# Tuning a nanobody against an HNH domain-containing protein

The target is an HNH domain-containing protein from a Crocinitomicaceae bacterium.

Target sequence, possibly one domain of the protein: MKFCELCQREKKLTFHHLIPKKNHKIKYIKKRFSSIDLNTYGIMTCIDCHKMIHKLIPHKLLALEYNSKEKLINHPELEKFIIWVRLQTKKVK

Starting nanobody, numbered sequentially rather than by an antibody scheme: QVQLVESGGGLVQPGRSLRLSCAASGYTLSTYLNAWYRQAPGKQRELVASIFPSGSTIYADSVKGRFTISRDNGKNTVYLQMNSLKPEDTAVYYCNVGAGDYWGQGTQVTVSS

Structure prediction before any mutation:
Amino acid sequence: MKFCELCQREKKLTFHHLIPKKNHKIKYIKKRFSSIDLNTYGIMTCIDCHKMIHKLIPHKLLALEYNSKEKLINHPELEKFIIWVRLQTKKVK
Amino acid sequence: QVQLVESGGGLVQPGRSLRLSCAASGYTLSTYLNAWYRQAPGKQRELVASIFPSGSTIYADSVKGRFTISRDNGKNTVYLQMNSLKPEDTAVYYCNVGAGDYWGQGTQVTVSS
């Protein structure tokens, strides 16, 4: 069974790059994450959570400030969404 | 490397209480999403409760008001207090850390008269 790494619902999952692909070539990112394969550095999320990450957090901020699962789960607005989505019985927009 | 040790399961009568513990080594629980799941025979594994690093909690509808998840950061341990147990709570309970990164081996809870 496959659970979303954010909302913990059993859903079809997508791969979220913790550092967006467009930011992999930035010198600061390459230097700071030189020991990590950025193509596989990510988490499995449902589409609702994946969309909400990008709605709440611009790509540059993802790369610089929210570049780990721990940092994402500590994002207060993402936490609010996760709690809310678990209360819903309808598809989330 | 990382080990999760569940304890506190057993056989109890309906209406009684149990407290499950999940002690972690090699991993600091307070920075991750931690959860209890359960799986009854012939059923899919389901989320019972989870606790965010912030301390915010989520519960399955079937356990709200009866179960309480908590965390003791000093002992690196997550707890599930299970009150007013019912036969339908019978399952193997699994500790989960990091939203699927690590799973315990499970502890059996049986509620039967």

Every structure and every change in binding described here is a computed prediction, not a measurement.

## 1. P53L and S56T

With mutations P53L and S56T, would the binder be expected to hold the target more firmly?

Prediction: No, far less firmly, so the starting design remains the running best. In the binder's CDR2 loop, P53 rests against target I73 and N74, while S56 hydrogen-bonds to target E79. The mutant cannot be placed reliably. Losing proline may loosen the loop, though threonine's extra methyl could also interfere.

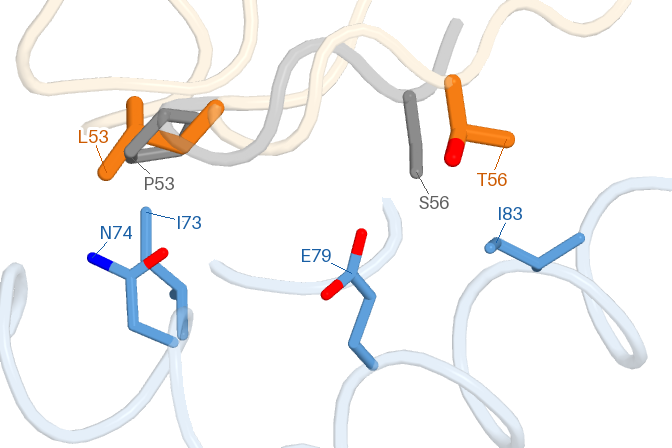
P53L and S56T beside target I73, N74, E79 and I83, with old side chains gray, new ones orange and target residues blue. Each close-up shows one of several predicted models, with close polar atoms joined by dashes; the text counts only contacts that most of the models share.

## 2. F52Y and S54V

What is the predicted consequence of F52Y and S54V for binding?

Prediction: Reduced binding. In CDR2, F52 lies among target I73, E79, I82 and I83, and S54 hydrogen-bonds to target E79. The mutant's position is uncertain, but it brings a hydroxyl to a largely hydrophobic patch and removes one that serves a carboxylate. Either could be costly.

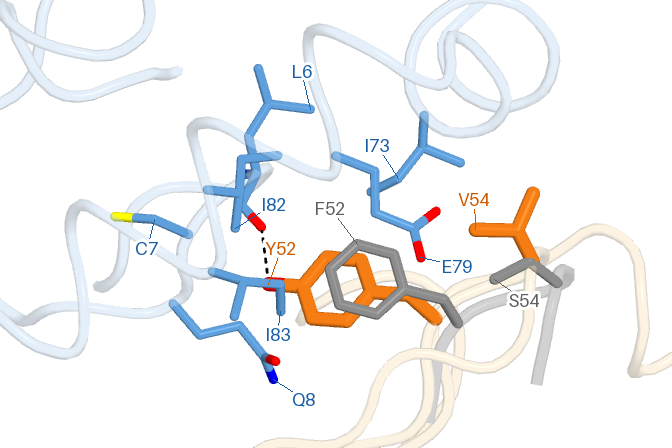
F52Y and S54V near target I73, E79, I82 and I83.

## 3. L33E and S50Q

What verdict does the modelling give L33E and S50Q?

Prediction: Unfavourable; binding falls sharply. CDR1 residue L33 touches target Q8 and I73, and CDR2 residue S50 hydrogen-bonds to that same Q8. No dependable complex emerges. A charge beside the target's isoleucine is plausibly unwelcome, and glutamine may be too long to reproduce serine's bond.

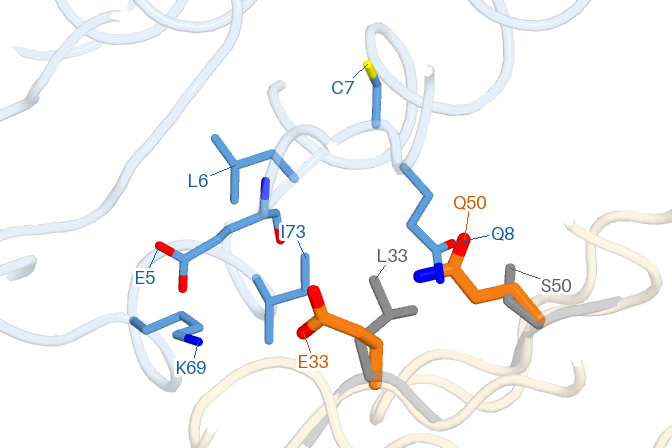
L33E and S50Q laid onto the earlier design's pose, near target L6, Q8 and I73.

## 4. Y32H and I58E

Is the Y32H and I58E mutant expected to bind less well than the running best?

Prediction: Yes, much less well. CDR1 residue Y32 leans on and hydrogen-bonds to target E70, while CDR2 residue I58 meets target I83 and R86. Glutamate might seem a partner for that arginine, but the mutant finds no convincing fit. Lost hydrophobic contact or histidine's shorter reach may be responsible.

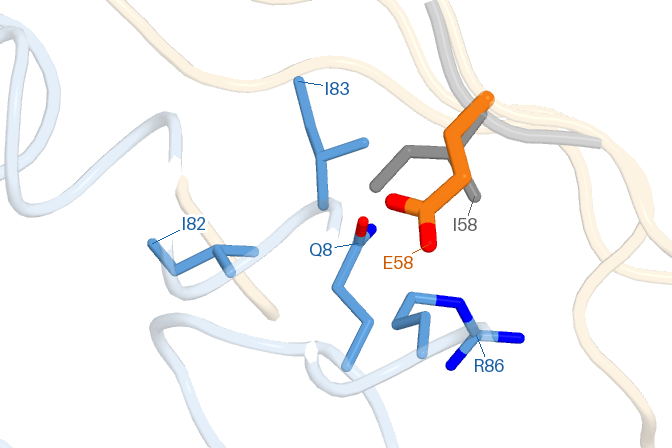
I58E overlaid on the earlier design's pose, with target I82, I83 and R86.

## 5. T31I and L33I

Would T31I and L33I give the binder a firmer predicted grip?

Prediction: No, a far weaker one. In CDR1, T31 only grazes target E70, I73 and N74, whereas L33 sits against target Q8 and I73. The new contacts cannot be assigned with confidence. Isoleucine removes a hydroxyl at one position and shifts a branch at the other, so polarity or shape may matter.

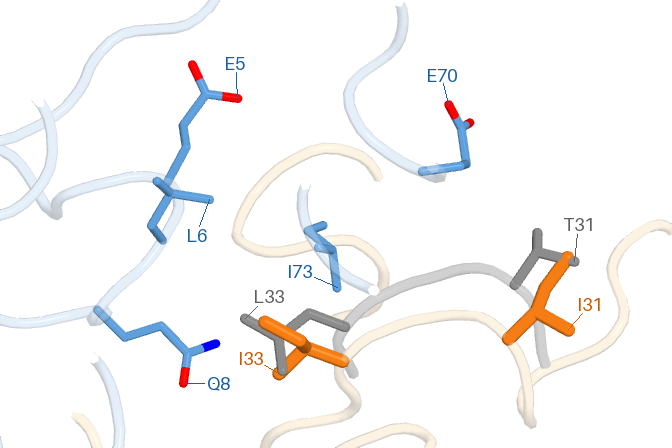
T31I and L33I beside target Q8, E70 and I73.

## 6. F52L and D101Y

How do F52L and D101Y affect computed binding?

Prediction: Binding is greatly reduced. The binder gives up the F52 ring against target I73, I82 and I83, along with the charge that lets CDR3 residue D101 form a salt bridge with target K69. No trustworthy arrangement results. Any relief of repulsion between binder D101 and target E5 apparently fails to compensate.

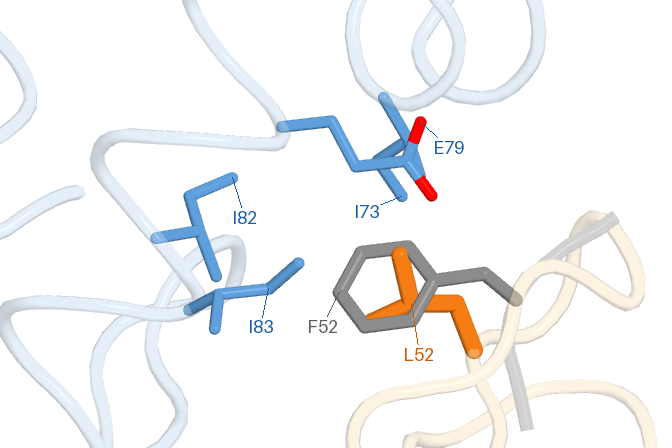
F52L among target I73, E79, I82 and I83.

## 7. S50R and A99Q

What is the computed verdict on S50R and A99Q?

Prediction: Unfavourable; binding drops steeply. Both original residues are small: binder S50 hydrogen-bonds to target Q8, and A99 in CDR3 nestles against target E5. Where the mutant would sit is unclear. Its longer side chains offer hydrogen bonds but may lack the room to make them.

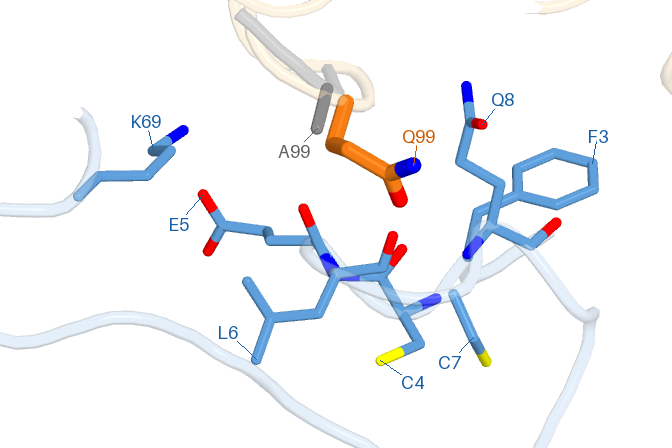
A99Q laid onto the earlier design's pose, near target F3, E5 and K69.

## 8. F52K and G98H

Would F52K and G98H leave predicted binding below that of the running best?

Prediction: Yes, far below. Binder F52 covers three target isoleucines, and the backbone of CDR3 residue G98 hydrogen-bonds to target K69. The mutant has no well-defined binding position. Lysine's charge probably suits the hydrophobic patch poorly, although histidine's contribution cannot be separated from it.

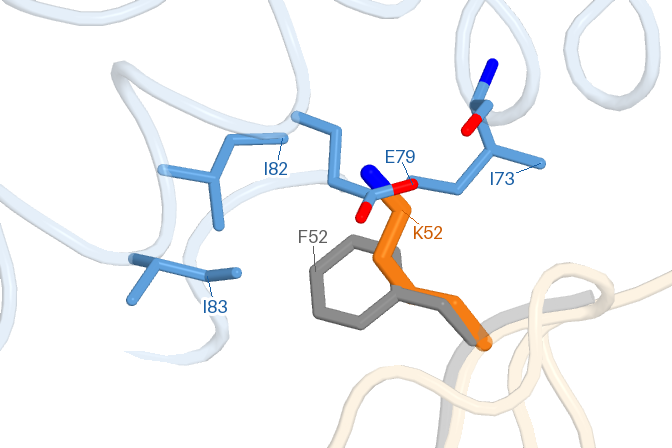
F52K overlaid on the earlier design's pose, among target I73, E79, I82 and I83.

## 9. S56N and G98N

With S56N and G98N, would the modelled binder hold on more firmly?

Prediction: Yes, much more firmly. In CDR2, N56 keeps serine's hydrogen bond to target E79 and adds contact with target I83. In CDR3, N98 keeps the backbone bond to target K69 and now also lies against that lysine. Binder T31 gains a hydrogen bond to target E70.

Adding contact while preserving existing bonds may explain the gain, though neither mutation can take the credit alone. Both carry forward into the new running best.

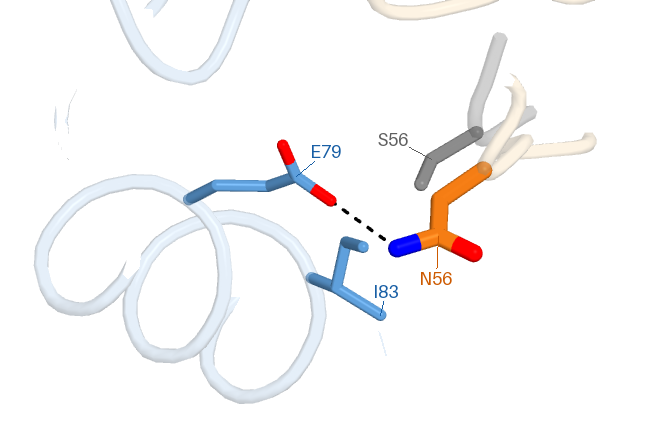
S56N beside target E79 and I83.

## 10. L33W and S54G

What do L33W and S54G mean for predicted binding?

Prediction: Greatly reduced binding. Binder L33 fits against target Q8 and I73, and binder S54 bonds to target E79, but the mutant cannot be positioned with any certainty. Tryptophan may overfill the leucine's space, while glycine has no hydroxyl to offer and could make CDR2 more flexible.

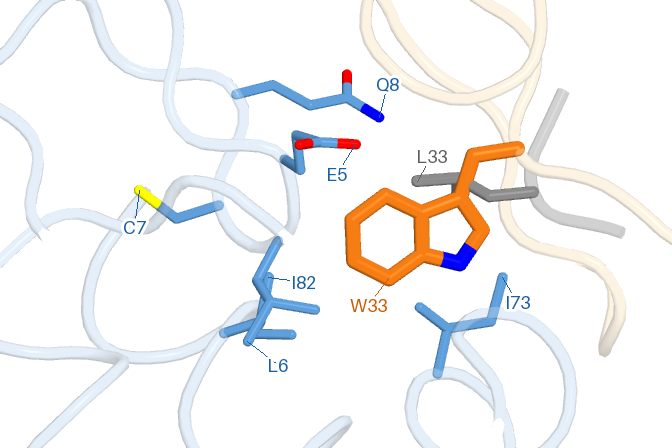
L33W near target L6, Q8 and I73.

## 11. N56R and N98Q

What verdict do N56R and N98Q earn for modelled binding?

Prediction: Unfavourable; binding goes down a long way. Binder N56 engages target E79 and I83, and binder N98 engages target K69. Arginine could in principle pair with the glutamate, and glutamine retains an amide, yet no reliable complex appears. These positions may prefer shorter side chains.

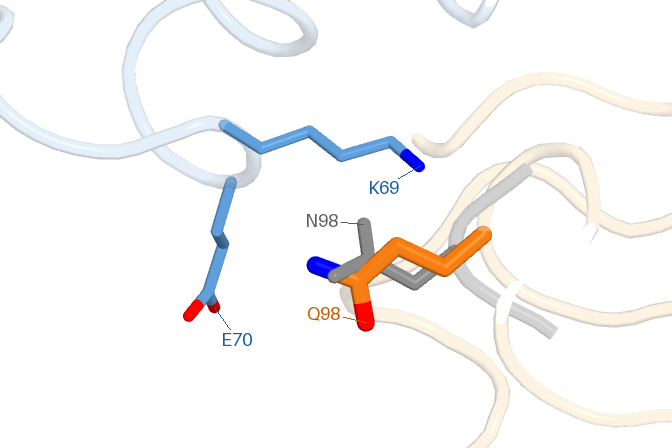
N98Q beside target K69 and E70.

## 12. S50L and S54Y

Is the S50L and S54Y mutant predicted to bind less well than the running best?

Prediction: Yes, far less well. These CDR2 serines hydrogen-bond to target Q8 and E79, respectively, and their replacements' contacts are unresolved. Leucine's side chain cannot make such a bond, and tyrosine carries its hydroxyl much farther out, so both links are plausibly lost.

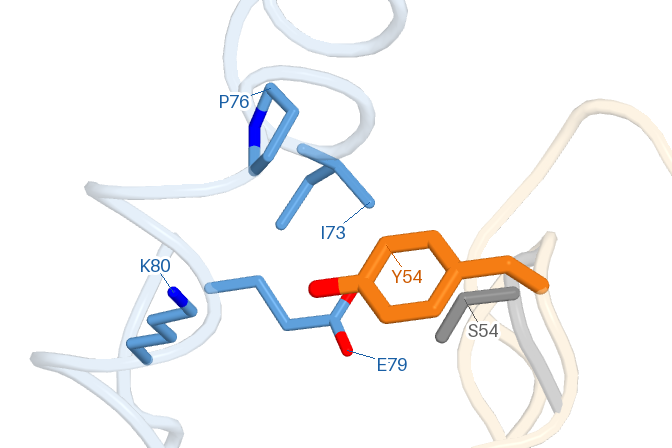
S54Y laid onto the earlier design's pose, near target P76, E79 and K80.

## 13. N98D and D101E

Would N98D and D101E be expected to tighten the binder's hold?

Prediction: No, they loosen it greatly. In CDR3, D98 retains asparagine's backbone bond and packing with target K69 and adds a salt bridge to it. However, binder E101 has no steady target contact, losing the bridge that D101 makes to the same lysine. Binder T31 also loses its hydrogen bond to target E70 and its backbone bond to target N74. The new bridge apparently does not repay these losses.

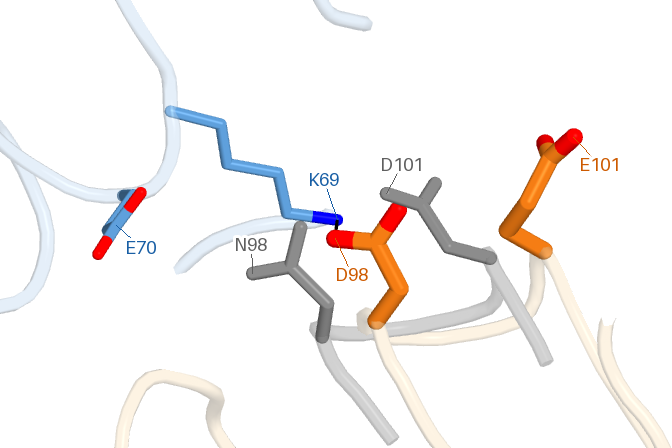
N98D and D101E near target K69 and E70.

## 14. S54Y and I58E

What is the computed effect of S54Y and I58E on binding?

Prediction: A large reduction. Both mutations fall in CDR2, where S54 bonds to target E79 and I58 rests on target I83 and R86. No credible placement emerges. Each also fares poorly with a different partner mutation, which suggests, without proving, that a small hydroxyl and a hydrophobe suit these respective sites.

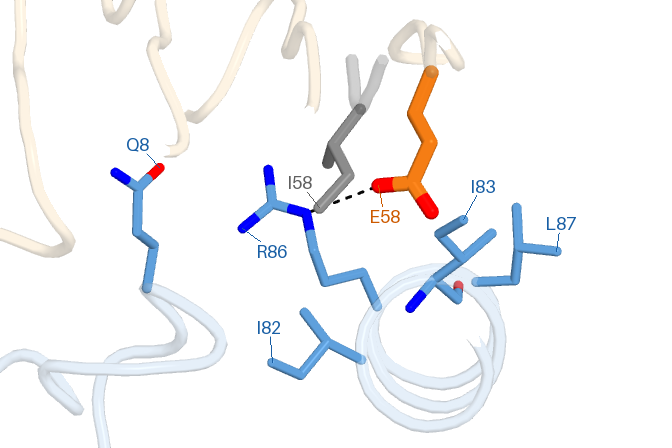
I58E near target I82, I83, R86 and L87.

## 15. F52W and D101T

How does the modelling judge F52W and D101T?

Prediction: Unfavourably; binding falls a great deal. In the running best, F52 contacts target E79, I82 and I83; tryptophan keeps the first two but trades I83 for I73. Binder T101 merely brushes target K69, with the aspartate's salt bridge gone.

Binder framework residue R45 gains contact with target F3, but binder T31 loses its backbone bond to target N74, and binder L33 parts from target I73. The larger ring may shift the fit, and the missing charge may add to the cost.

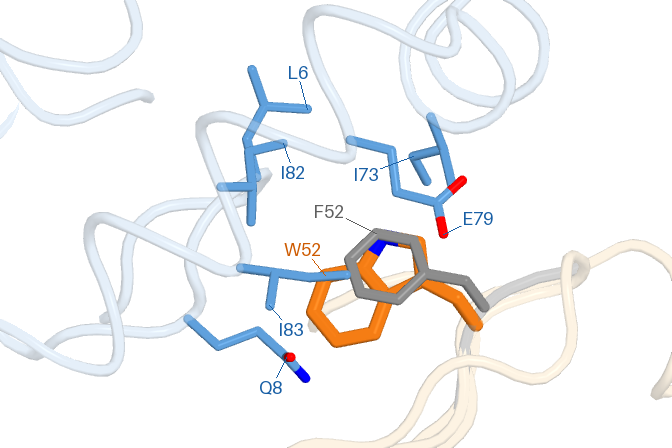
F52W among target I73, E79, I82 and I83.

## 16. N34D and N56S

Would the N34D and N56S mutant be expected to bind less well than the running best?

Prediction: No, it would bind better. CDR1 position 34 makes no steady target contact as either asparagine or aspartate. Restoring binder S56 keeps the hydrogen bond to target E79 but gives up contact with target I83.

Binder Y32 stops leaning on target E70, settles against target E5 and K69, and hydrogen-bonds to the E5 backbone. Binder T31 loses its bonds to target E70 and N74. The mutated residues' own contacts do not explain the gain, which may come indirectly from this CDR1 rearrangement. The mutant becomes the running best, carrying D34, S56 and N98 forward.

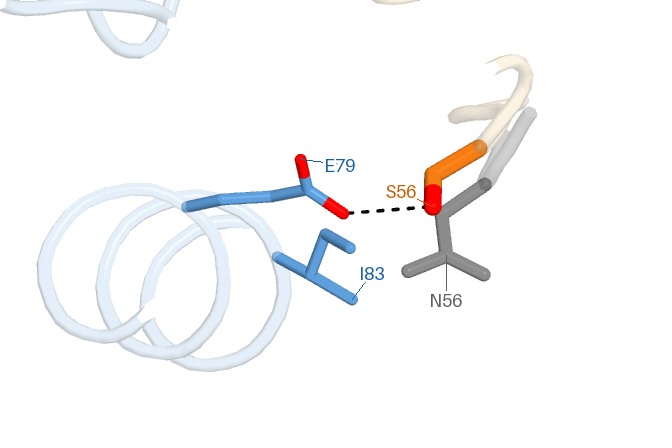
N56S beside target E79 and I83.

## 17. P53L and S54L

With P53L and S54L, would the predicted hold on the target be firmer?

Prediction: No, far weaker. Binder P53 touches target I73, and binder S54 hydrogen-bonds to target E79. With leucine at both positions, the bound arrangement is uncertain. The extra hydrophobic bulk probably cannot replace proline's constraint on the loop and serine's hydroxyl.

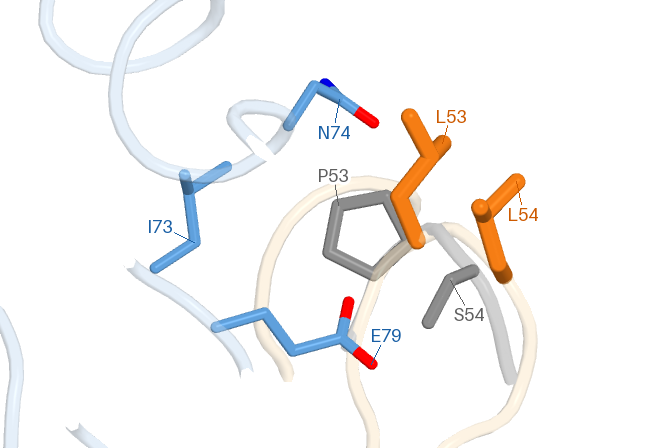
P53L and S54L overlaid on the earlier design's pose, beside target I73, N74 and E79.

## 18. L33W and P53N

What happens to modelled binding with L33W and P53N?

Prediction: It is greatly reduced. Binder L33 and P53 both meet target I73, with the leucine also reaching target Q8. The mutant yields no dependable contacts to compare. A bulky ring on one side and a more flexible, polar residue on the other may spoil this shared packing.

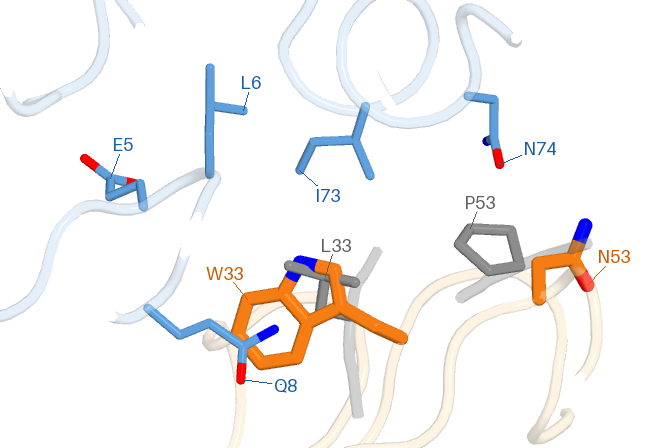
L33W and P53N near target Q8, I73 and N74.

## 19. L33I and F52L

What is the predicted verdict on L33I and F52L?

Prediction: Unfavourable; binding declines sharply. Binder I33 keeps leucine's contacts with target Q8 and I73 and adds target L6. Binder L52, however, touches only target E79, losing phenylalanine's reach to I73, I82 and I83. Binder Y32 also loses its packing against target E5. Uncovering the isoleucines is the likeliest cause, though neither mutation is tested alone.

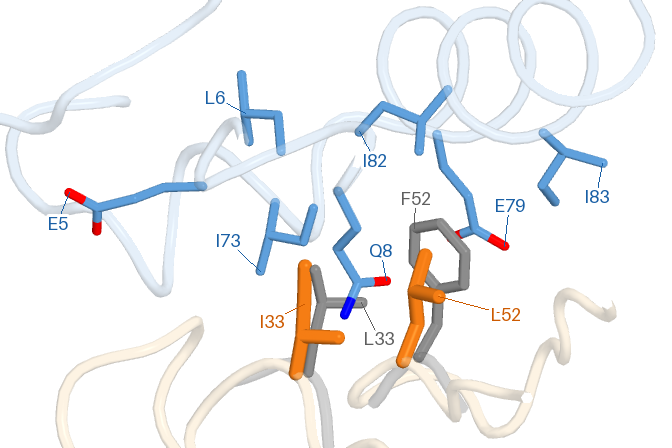
L33I and F52L near target L6, Q8, I73, E79, I82 and I83.

## The overall best design

Mutant 16 is the overall best. It differs from the start by N34D and G98N and is predicted to bind far better, with a confidently modelled interface.

Final sequence: QVQLVESGGGLVQPGRSLRLSCAASGYTLSTYLDAWYRQAPGKQRELVASIFPSGSTIYADSVKGRFTISRDNGKNTVYLQMNSLKPEDTAVYYCNVNAGDYWGQGTQVTVSS

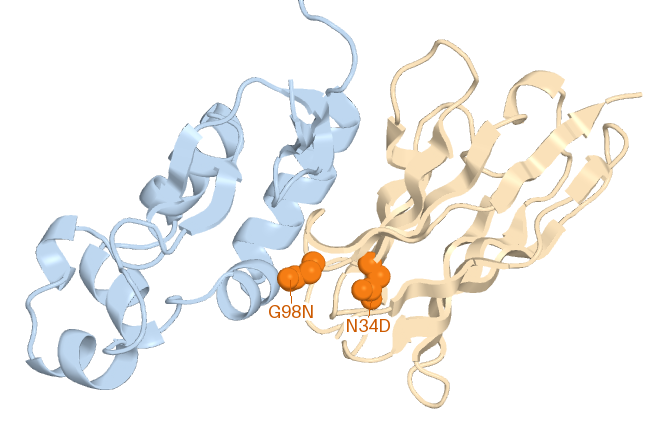
The final complex, with the target pale blue, the binder pale orange and the side chains from N34D and G98N as orange spheres.

## What does this target want from a binder?

The predictions favour closely fitted hydrophobic side chains over target I73, I82 and I83. Binder F52 spans all three, supported by L33, P53 and I58. Around them, small hydroxyl groups suit the polar partners: binder S50 for target Q8, and binder S54 and S56 for target E79. Asparagine is also accommodated at binder position 56.

At target K69, the favoured pairing is a short neutral amide, binder N98, with a salt bridge from binder D101. Binder Y32 and A99 meet target E5, and binder D34 may help indirectly. Framework residues Y37 and L47 touch target F3 and Q8, respectively, but remain untested.

Because the mutations come in pairs, preferences at single positions are inferences. With that caution, the predictions argue against replacing binder L33, F52, P53 or D101, putting charge on the hydrophobic patch, and exchanging the small interface residues for long or bulky ones.